Q: How can a binder cover exposed hydrophobic side chains while also satisfying the charges and backbone groups between them? That is the problem at this site on a bacterial PABS domain-containing protein.

The target sequence is: MDILIGTKVLEEVVSSINGKVRVIKSLGLGTYIQVEGLTQSGGVVYEVWKSTLKKLKNSKILKLKNGLVLGLGGGSAAKLVRKYWPQAKITGVDIDPVMVEMGKKYMGLEEQGIEIVIMDAEKFLSNNEVRGTKYDLILVDLYVGYEVPEKFLSENYIQLVRTVLASGGIAIFNRLYYGEKRPEAMRFAAKLEAVFPKVKYFHPEANVMFLCYN

The starting design, a 66-residue minibinder, is: DAELRQNNYVALRQYEAQIAEVVTAAGQGDPEAIARLEEILRNIAITRQQIAEIDKGNGLPSDDDD

The predicted pose of the binder on its target:
Amino acid sequence: MDILIGTKVLEEVVSSINGKVRVIKSLGLGTYIQVEGLTQSGGVVYEVWKSTLKKLKNSKILKLKNGLVLGLGGGSAAKLVRKYWPQAKITGVDIDPVMVEMGKKYMGLEEQGIEIVIMDAEKFLSNNEVRGTKYDLILVDLYVGYEVPEKFLSENYIQLVRTVLASGGIAIFNRLYYGEKRPEAMRFAAKLEAVFPKVKYFHPEANVMFLCYN
Amino acid sequence: DAELRQNNYVALRQYEAQIAEVVTAAGQGDPEAIARLEEILRNIAITRQQIAEIDKGNGLPSDDDD
């Protein structure tokens, strides 16, 4: 590939859930998956999770045995959990099998030993509550393009996340934090603080990450 | 420098979106789309260099985990 051209669409597919999904490889950005012009996996999204999870790993607060990723997408966050906690059991949940397939095909997701569940996140959490599984780390990244579906912004949903969080566990919520997204993120923060006893804020790479402690 | 670093990452996110706007037409040979794509790729390289200089100046480790 000519360095001056430096960009290729590796695949374009239609998802009944996300619409048009593109896998793009670009010089300087690597391989990433986009929906509605916003990167869902790879690119800056990978770096946001990398900064956040590296900080958590370096603090040595967390002994991770059982991890959950809500909004697996192409697997950026799950790959980083595997990288920093090689022995952890990791479950990844996504409603859209197309996103997961693109992650397997182009993003190295298949090699990570992730238990993949194709299911609505709210439904998954409701079923998991019945089974009694608790997670030491829960990563929440449920964007569709630039927006999070309204049901995942509710205190009821946030409470479901807390109910499957182990004692001493951490749930991390990812929000865009620029322009008009900043007040949206802070309104969401207030809901998190109503549910969790302790919430810490981290601002990597133009996002805010809410680290919620049980 | 923390604000400058953040602005560079906002720019990278914008470049990701801008590529999506032109990549199909550029792949079909549209000369204006190709020129725009080349400009975006140059801007990405400059922005990456600026981030690396900021991180080096702040003592942050070079991240080789990409």

A: It has to match both shape and polarity, using two helices that face the target. Every structure and binding outcome here comes from computation, not measurement. Each trial alters the best design so far, called the reference.

Q: Binder Gln6, in the first helix, rests against target Ala206. Is Q6H predicted to sacrifice binding strength?

A: No, predicted strength improves, and this becomes the reference. His6 keeps the Ala206 contact and adds a hydrogen bond to target Arg182, which probably explains the gain.

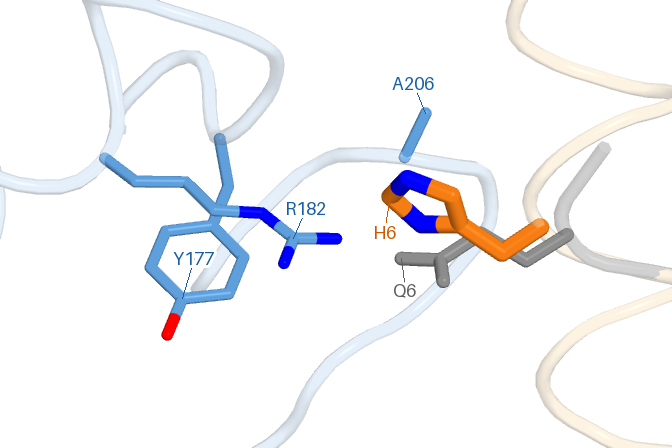
Q6H is shown near target Tyr177, Arg182 and Ala206, with the old side chain gray, the new one orange and target residues blue. In every panel, a dashed line is a polar contact in that particular model; only those that persist from model to model count as bonds in the text.

Q: Binder Glu16 touches target Leu29, Thr39 and Val44, hydrogen-bonds to Thr39 and the Val44 backbone, and makes a backbone hydrogen bond with Gln34. Does E16S reduce modelled binding?

A: Yes, it reduces it, so Glu16 stays. Serine retains only the Gln34 bond and seems too short to reach the other partners.

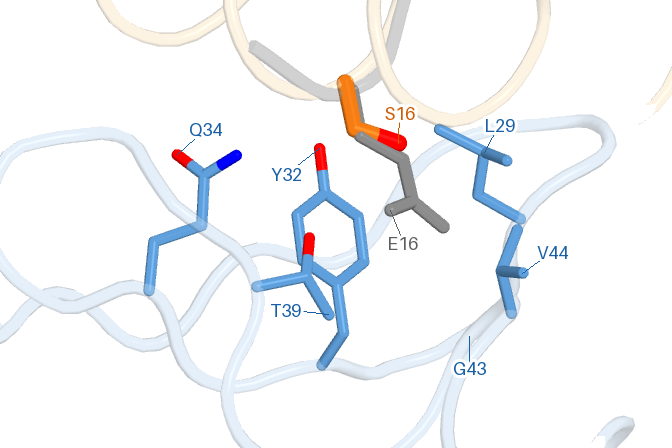
E16S is shown with target Leu29, Gln34, Thr39 and Val44.

Q: Binder Tyr9 lies against target Val44, Glu47 and Glu205, hydrogen-bonding to Glu47. Should Y9H be considered a predicted gain-of-binding variant?

A: No, it is predicted to lose binding heavily and is dropped. No reliable pose emerges, but the smaller ring plausibly cannot span tyrosine's contacts.

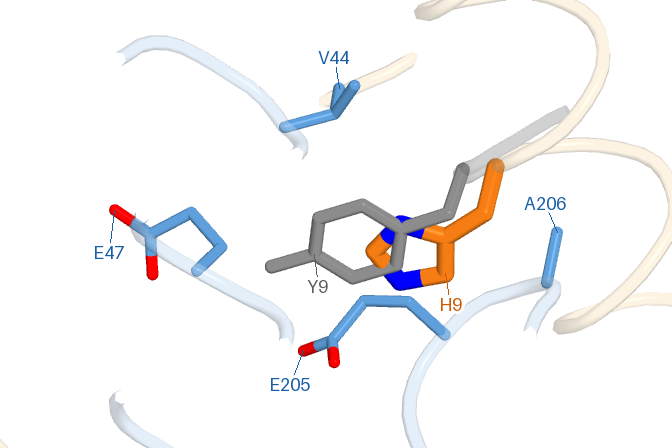
Y9H is shown with target Val44, Glu47 and Glu205.

Q: Binder Arg13 touches target Val44 and hydrogen-bonds to Asn207. Does R13I sacrifice computed strength?

A: No, computed strength improves, and R13I joins the reference. Ile13 keeps the Val44 contact without the hydrogen bond. Elsewhere, binder His6 bonds to the target's Glu205 backbone, while binder Ala20 and Glu38 meet target Gly37 and Ile5, respectively. A compact hydrophobic residue may let the helices settle better.

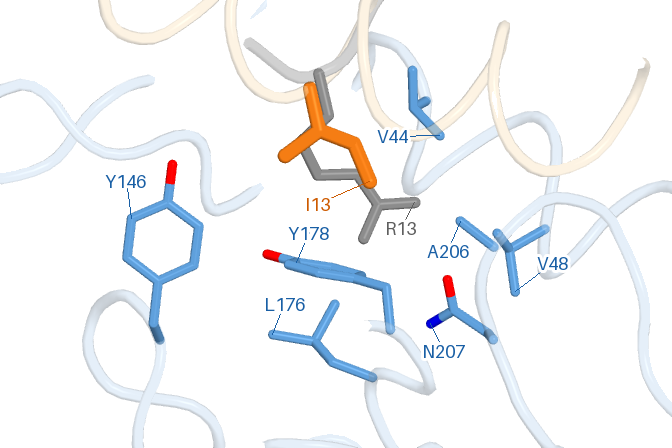
R13I is shown with target Val44, Tyr178 and Asn207.

Q: In the second helix, binder Ile44 sits against target Gly28 and Leu29. Does I44V reduce predicted binding?

A: No, it increases it, and the substitution is carried forward. Valine keeps both partners. Binder Glu16 now touches target Tyr32 and moves its backbone bond there from Gln34, and binder Ala17 replaces Ala20 against target Gly37. The smaller side chain may permit a subtle repositioning.

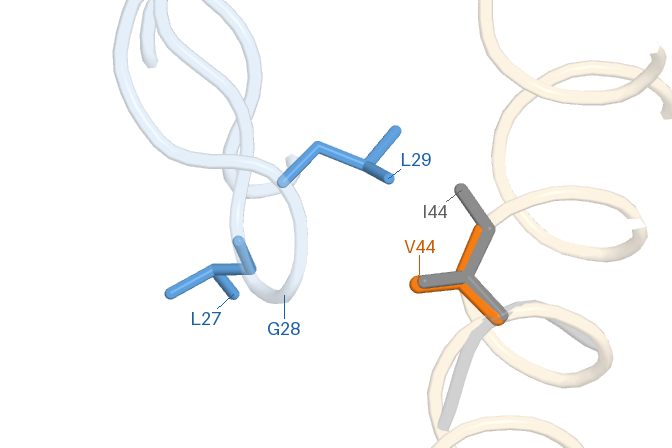
I44V is shown with target Leu27, Gly28 and Leu29.

Q: Binder Arg5, early in the first helix, forms a salt bridge with target Glu205. Is R5Y expected to gain binding?

A: No, it is expected to lose binding, so Arg5 stays. Tyrosine finds no lasting contact, and the missing charge pair is the likely cost.

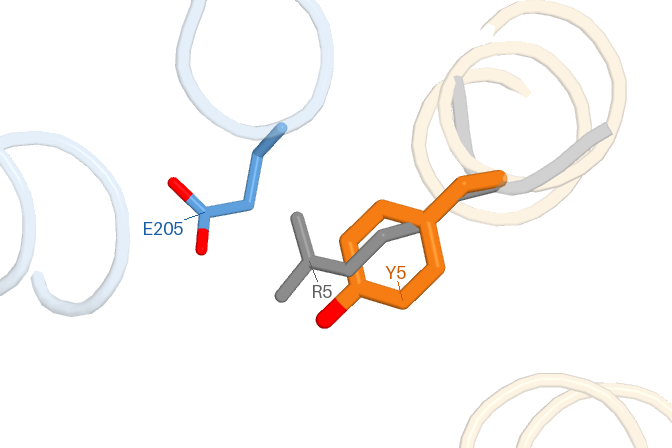
R5Y is shown with target Glu205.

Q: Binder Asp63, in the tail, only grazes target Lys50. Does D63G sacrifice modelled strength?

A: No, modelled strength is roughly preserved, and the reference stands. Glycine makes no stable contact, but there is apparently little to lose here.

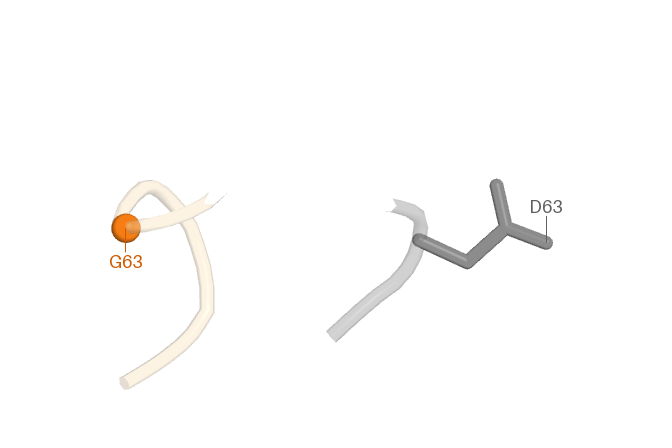
D63G is shown with the old binder laid onto the new pose and no target residue near enough to draw.

Q: Binder Glu16 now touches target Leu29, Tyr32 and Thr39, with its Tyr32 backbone bond and its bonds to Thr39 and the Val44 backbone. Does E16F reduce computed binding?

A: Yes, sharply, and it is set aside. The variant cannot be placed with confidence. Phenylalanine's side chain accepts no conventional hydrogen bonds, so it probably leaves the target's polar groups unsatisfied.

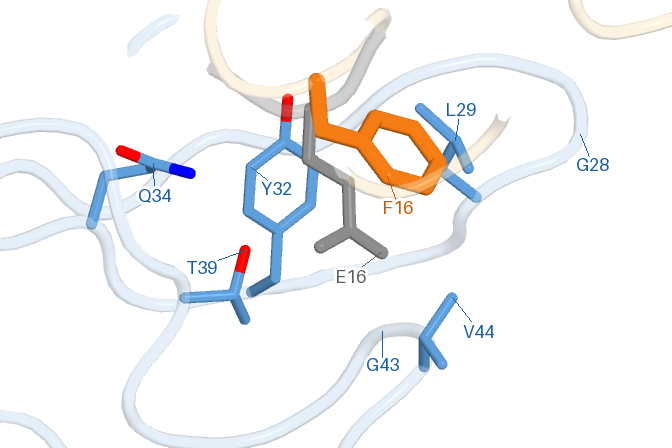
E16F is laid onto the earlier design's pose, near target Leu29, Tyr32, Thr39 and Val44.

Q: Binder Tyr9 still meets target Val44, Glu47 and Glu205. Does Y9A count as a predicted gain in binding?

A: No, the predicted loss is large, and Tyr9 remains. Alanine touches target Glu205 and Ala206 but gives up Val44 and Glu47, and binder Arg48 loses its salt bridge to Glu47. Tyrosine may both cover this surface and position that glutamate.

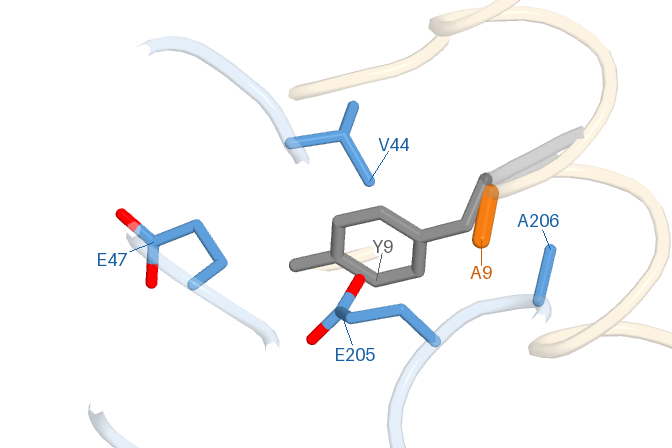
Y9A is shown with target Val44, Glu47, Glu205 and Ala206.

Q: Binder Val10 leans on target Tyr178. Is V10W expected to sacrifice strength?

A: Yes, strength is sacrificed in the prediction, so valine stays. Tryptophan touches the same tyrosine, and the contacts do not explain the loss.

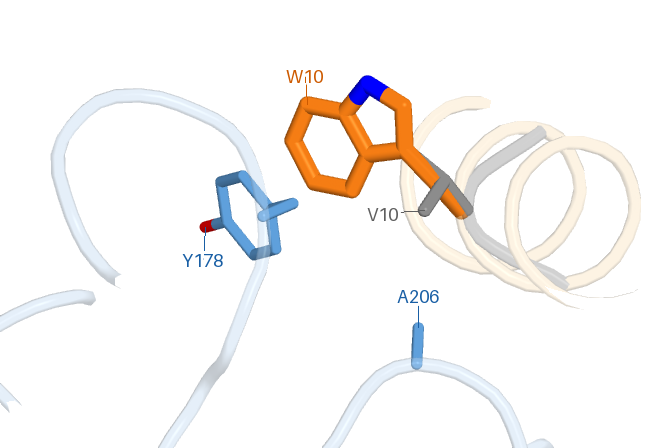
V10W is shown with target Tyr178 and Ala206.

Q: Binder Ala20 touches target Gln34 and makes a backbone hydrogen bond with Arg22. Does A20Y reduce modelled binding?

A: Yes, it reduces it, and the reference is unchanged. Tyrosine keeps those contacts and adds packing against target Arg22, Glu36 and Gly37. However, binder Glu16 trades target Tyr32 for Gln34 and Val44 contacts, and binder Ala17 leaves Gly37. The bulk may shift the first helix unfavorably.

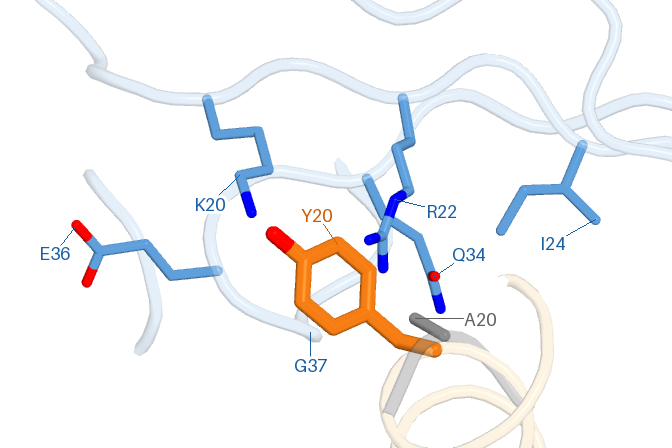
A20Y is shown with target Arg22, Gln34, Glu36 and Gly37.

Q: In the current reference, binder Glu16 engages target Leu29, Tyr32, Thr39 and the Val44 backbone. Should E16S be considered a predicted gain in this background?

A: No, predicted binding falls steeply, with no dependable pose, and Glu16 is retained. Serine's short reach is again the likely cause, and the larger penalty suggests that its cost depends on the surrounding sequence.

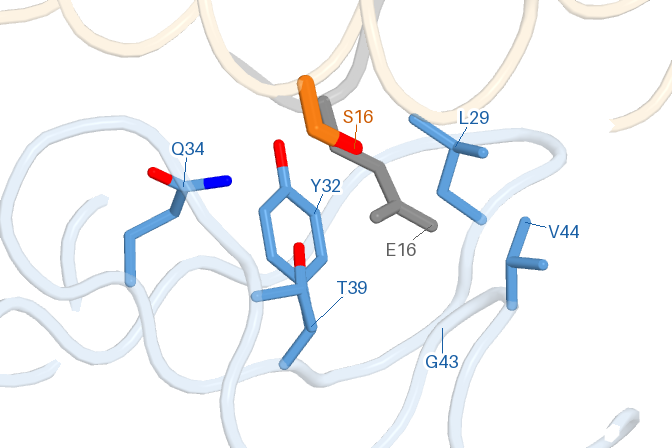
E16S is laid onto the earlier design's pose, near target Leu29, Tyr32, Thr39 and Val44.

Q: Binder Leu41, in the second helix, covers target Gly6. Does L41N sacrifice computed strength?

A: No, computed strength is about the same, so the reference keeps leucine. Asparagine hydrogen-bonds to the target's Ile3 backbone. Binder Leu12 gains target Leu29, binder Val23 gains target Lys8, and binder Leu37 exchanges target Ile5 for Leu4. Gains and losses appear to balance.

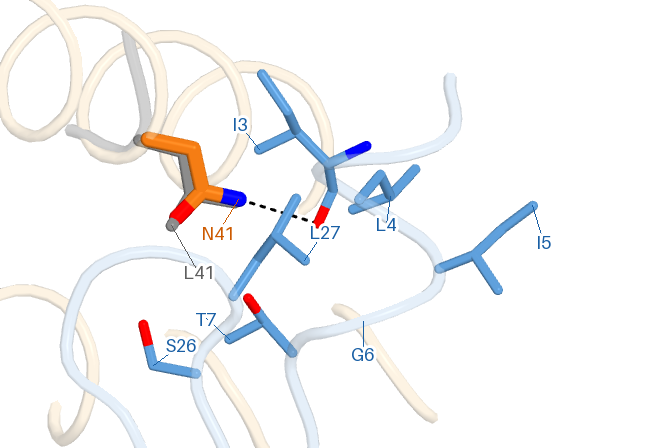
L41N is shown with target Ile3, Leu4, Ile5 and Gly6.

Q: At the binder's C-terminus, Asp66 forms a salt bridge with target Lys50. Does D66L reduce predicted binding?

A: No, predicted binding holds, though the substitution is not adopted. Leucine lies against target Lys55, Leu56 and Leu211, with backbone hydrogen bonds to Lys200 and Tyr213. A flexible tail may have several comparable resting places.

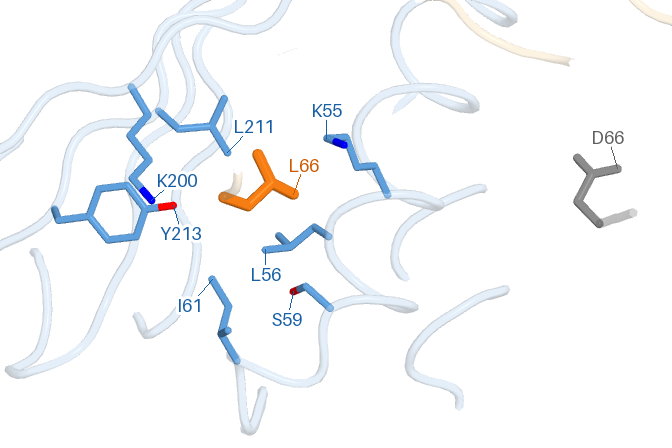
D66L is shown with the old binder laid onto the new pose, near target Lys55, Leu56, Lys200, Leu211 and Tyr213.

Q: Binder Leu12, in the first helix, contacts target Val44. Should L12R be considered a modelled gain-of-binding variant?

A: No, it loses a great deal of modelled binding and is discarded. No trustworthy pose results. A long, charged side chain is probably hard to accommodate against this hydrophobic patch.

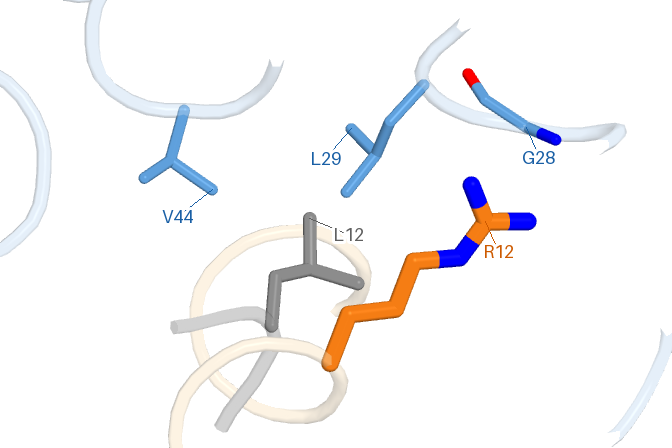
L12R is shown with target Gly28, Leu29 and Val44.

Q: Binder His6 touches target Ala206 and hydrogen-bonds to Arg182 and the Glu205 backbone. Is H6F predicted to sacrifice strength?

A: No, predicted strength is essentially preserved, and His6 stays. Phenylalanine gives up the hydrogen bonds but nestles against target Tyr177, Tyr178 and Ala206, so aromatic packing seems to compensate.

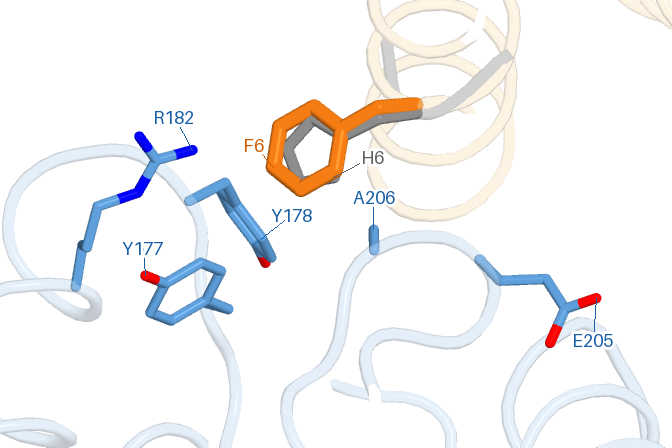
H6F is shown with target Tyr177, Tyr178, Arg182 and Ala206.

Q: Binder Ile19 lightly brushes target Thr7, Ile24, Ser26, Leu29 and Tyr32. Does I19F reduce computed binding?

A: Yes, it reduces it greatly, so isoleucine remains. Phenylalanine packs against all of those but Tyr32. Binder Glu16 regains its backbone bond with target Gln34, while binder Ala17 and Ala20 lose target Gly37 and Gln34, respectively. The ring may wedge this stretch of helix away.

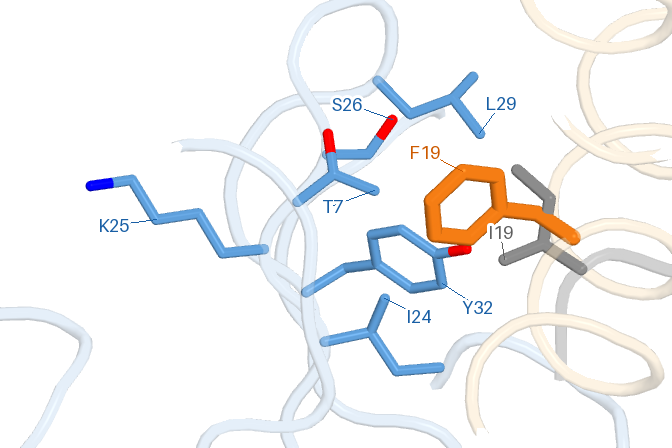
I19F is shown with target Thr7, Ile24, Ser26, Leu29 and Tyr32.

Q: Which design comes out best across the trials?

A: The one carrying Q6H, R13I and I44V, which is predicted to bind far better than the start.

Its sequence is: DAELRHNNYVALIQYEAQIAEVVTAAGQGDPEAIARLEEILRNVAITRQQIAEIDKGNGLPSDDDD

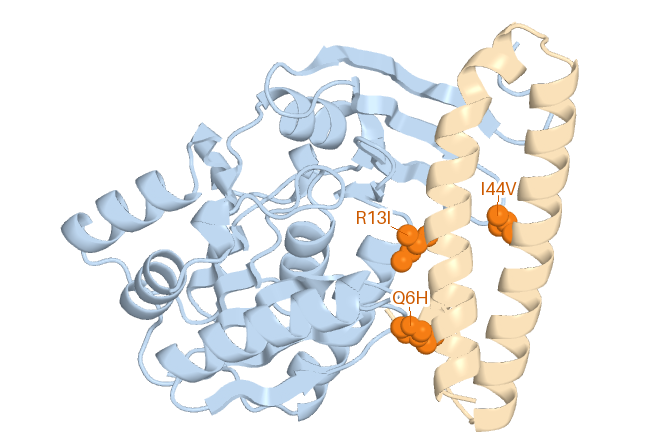
The final complex is shown with the target pale blue, the binder pale orange and the side chains that differ from the start as orange spheres.

Q: What does this target want from a binder?

A: The predictions favor an interface built on the binder's first helix. Tyr9 supplies a large ring and a hydrogen bond to target Glu47, and Glu16 supplies an acceptor long enough to reach target Thr39 and the Val44 backbone. Between them, binder positions 12 and 13 favor aliphatic side chains over arginine against target Val44.

Around that core, the predictions favor binder Arg5 opposite target Glu205, a histidine or phenylalanine ring at position 6, and valine over isoleucine at binder position 44. Binder positions 41, 63 and 66 tolerate the substitutions tried. What to avoid is shortening Tyr9 or Glu16, or placing bulky aromatics at binder positions 10, 16, 19 and 20, where even added contacts can come with weaker predicted binding.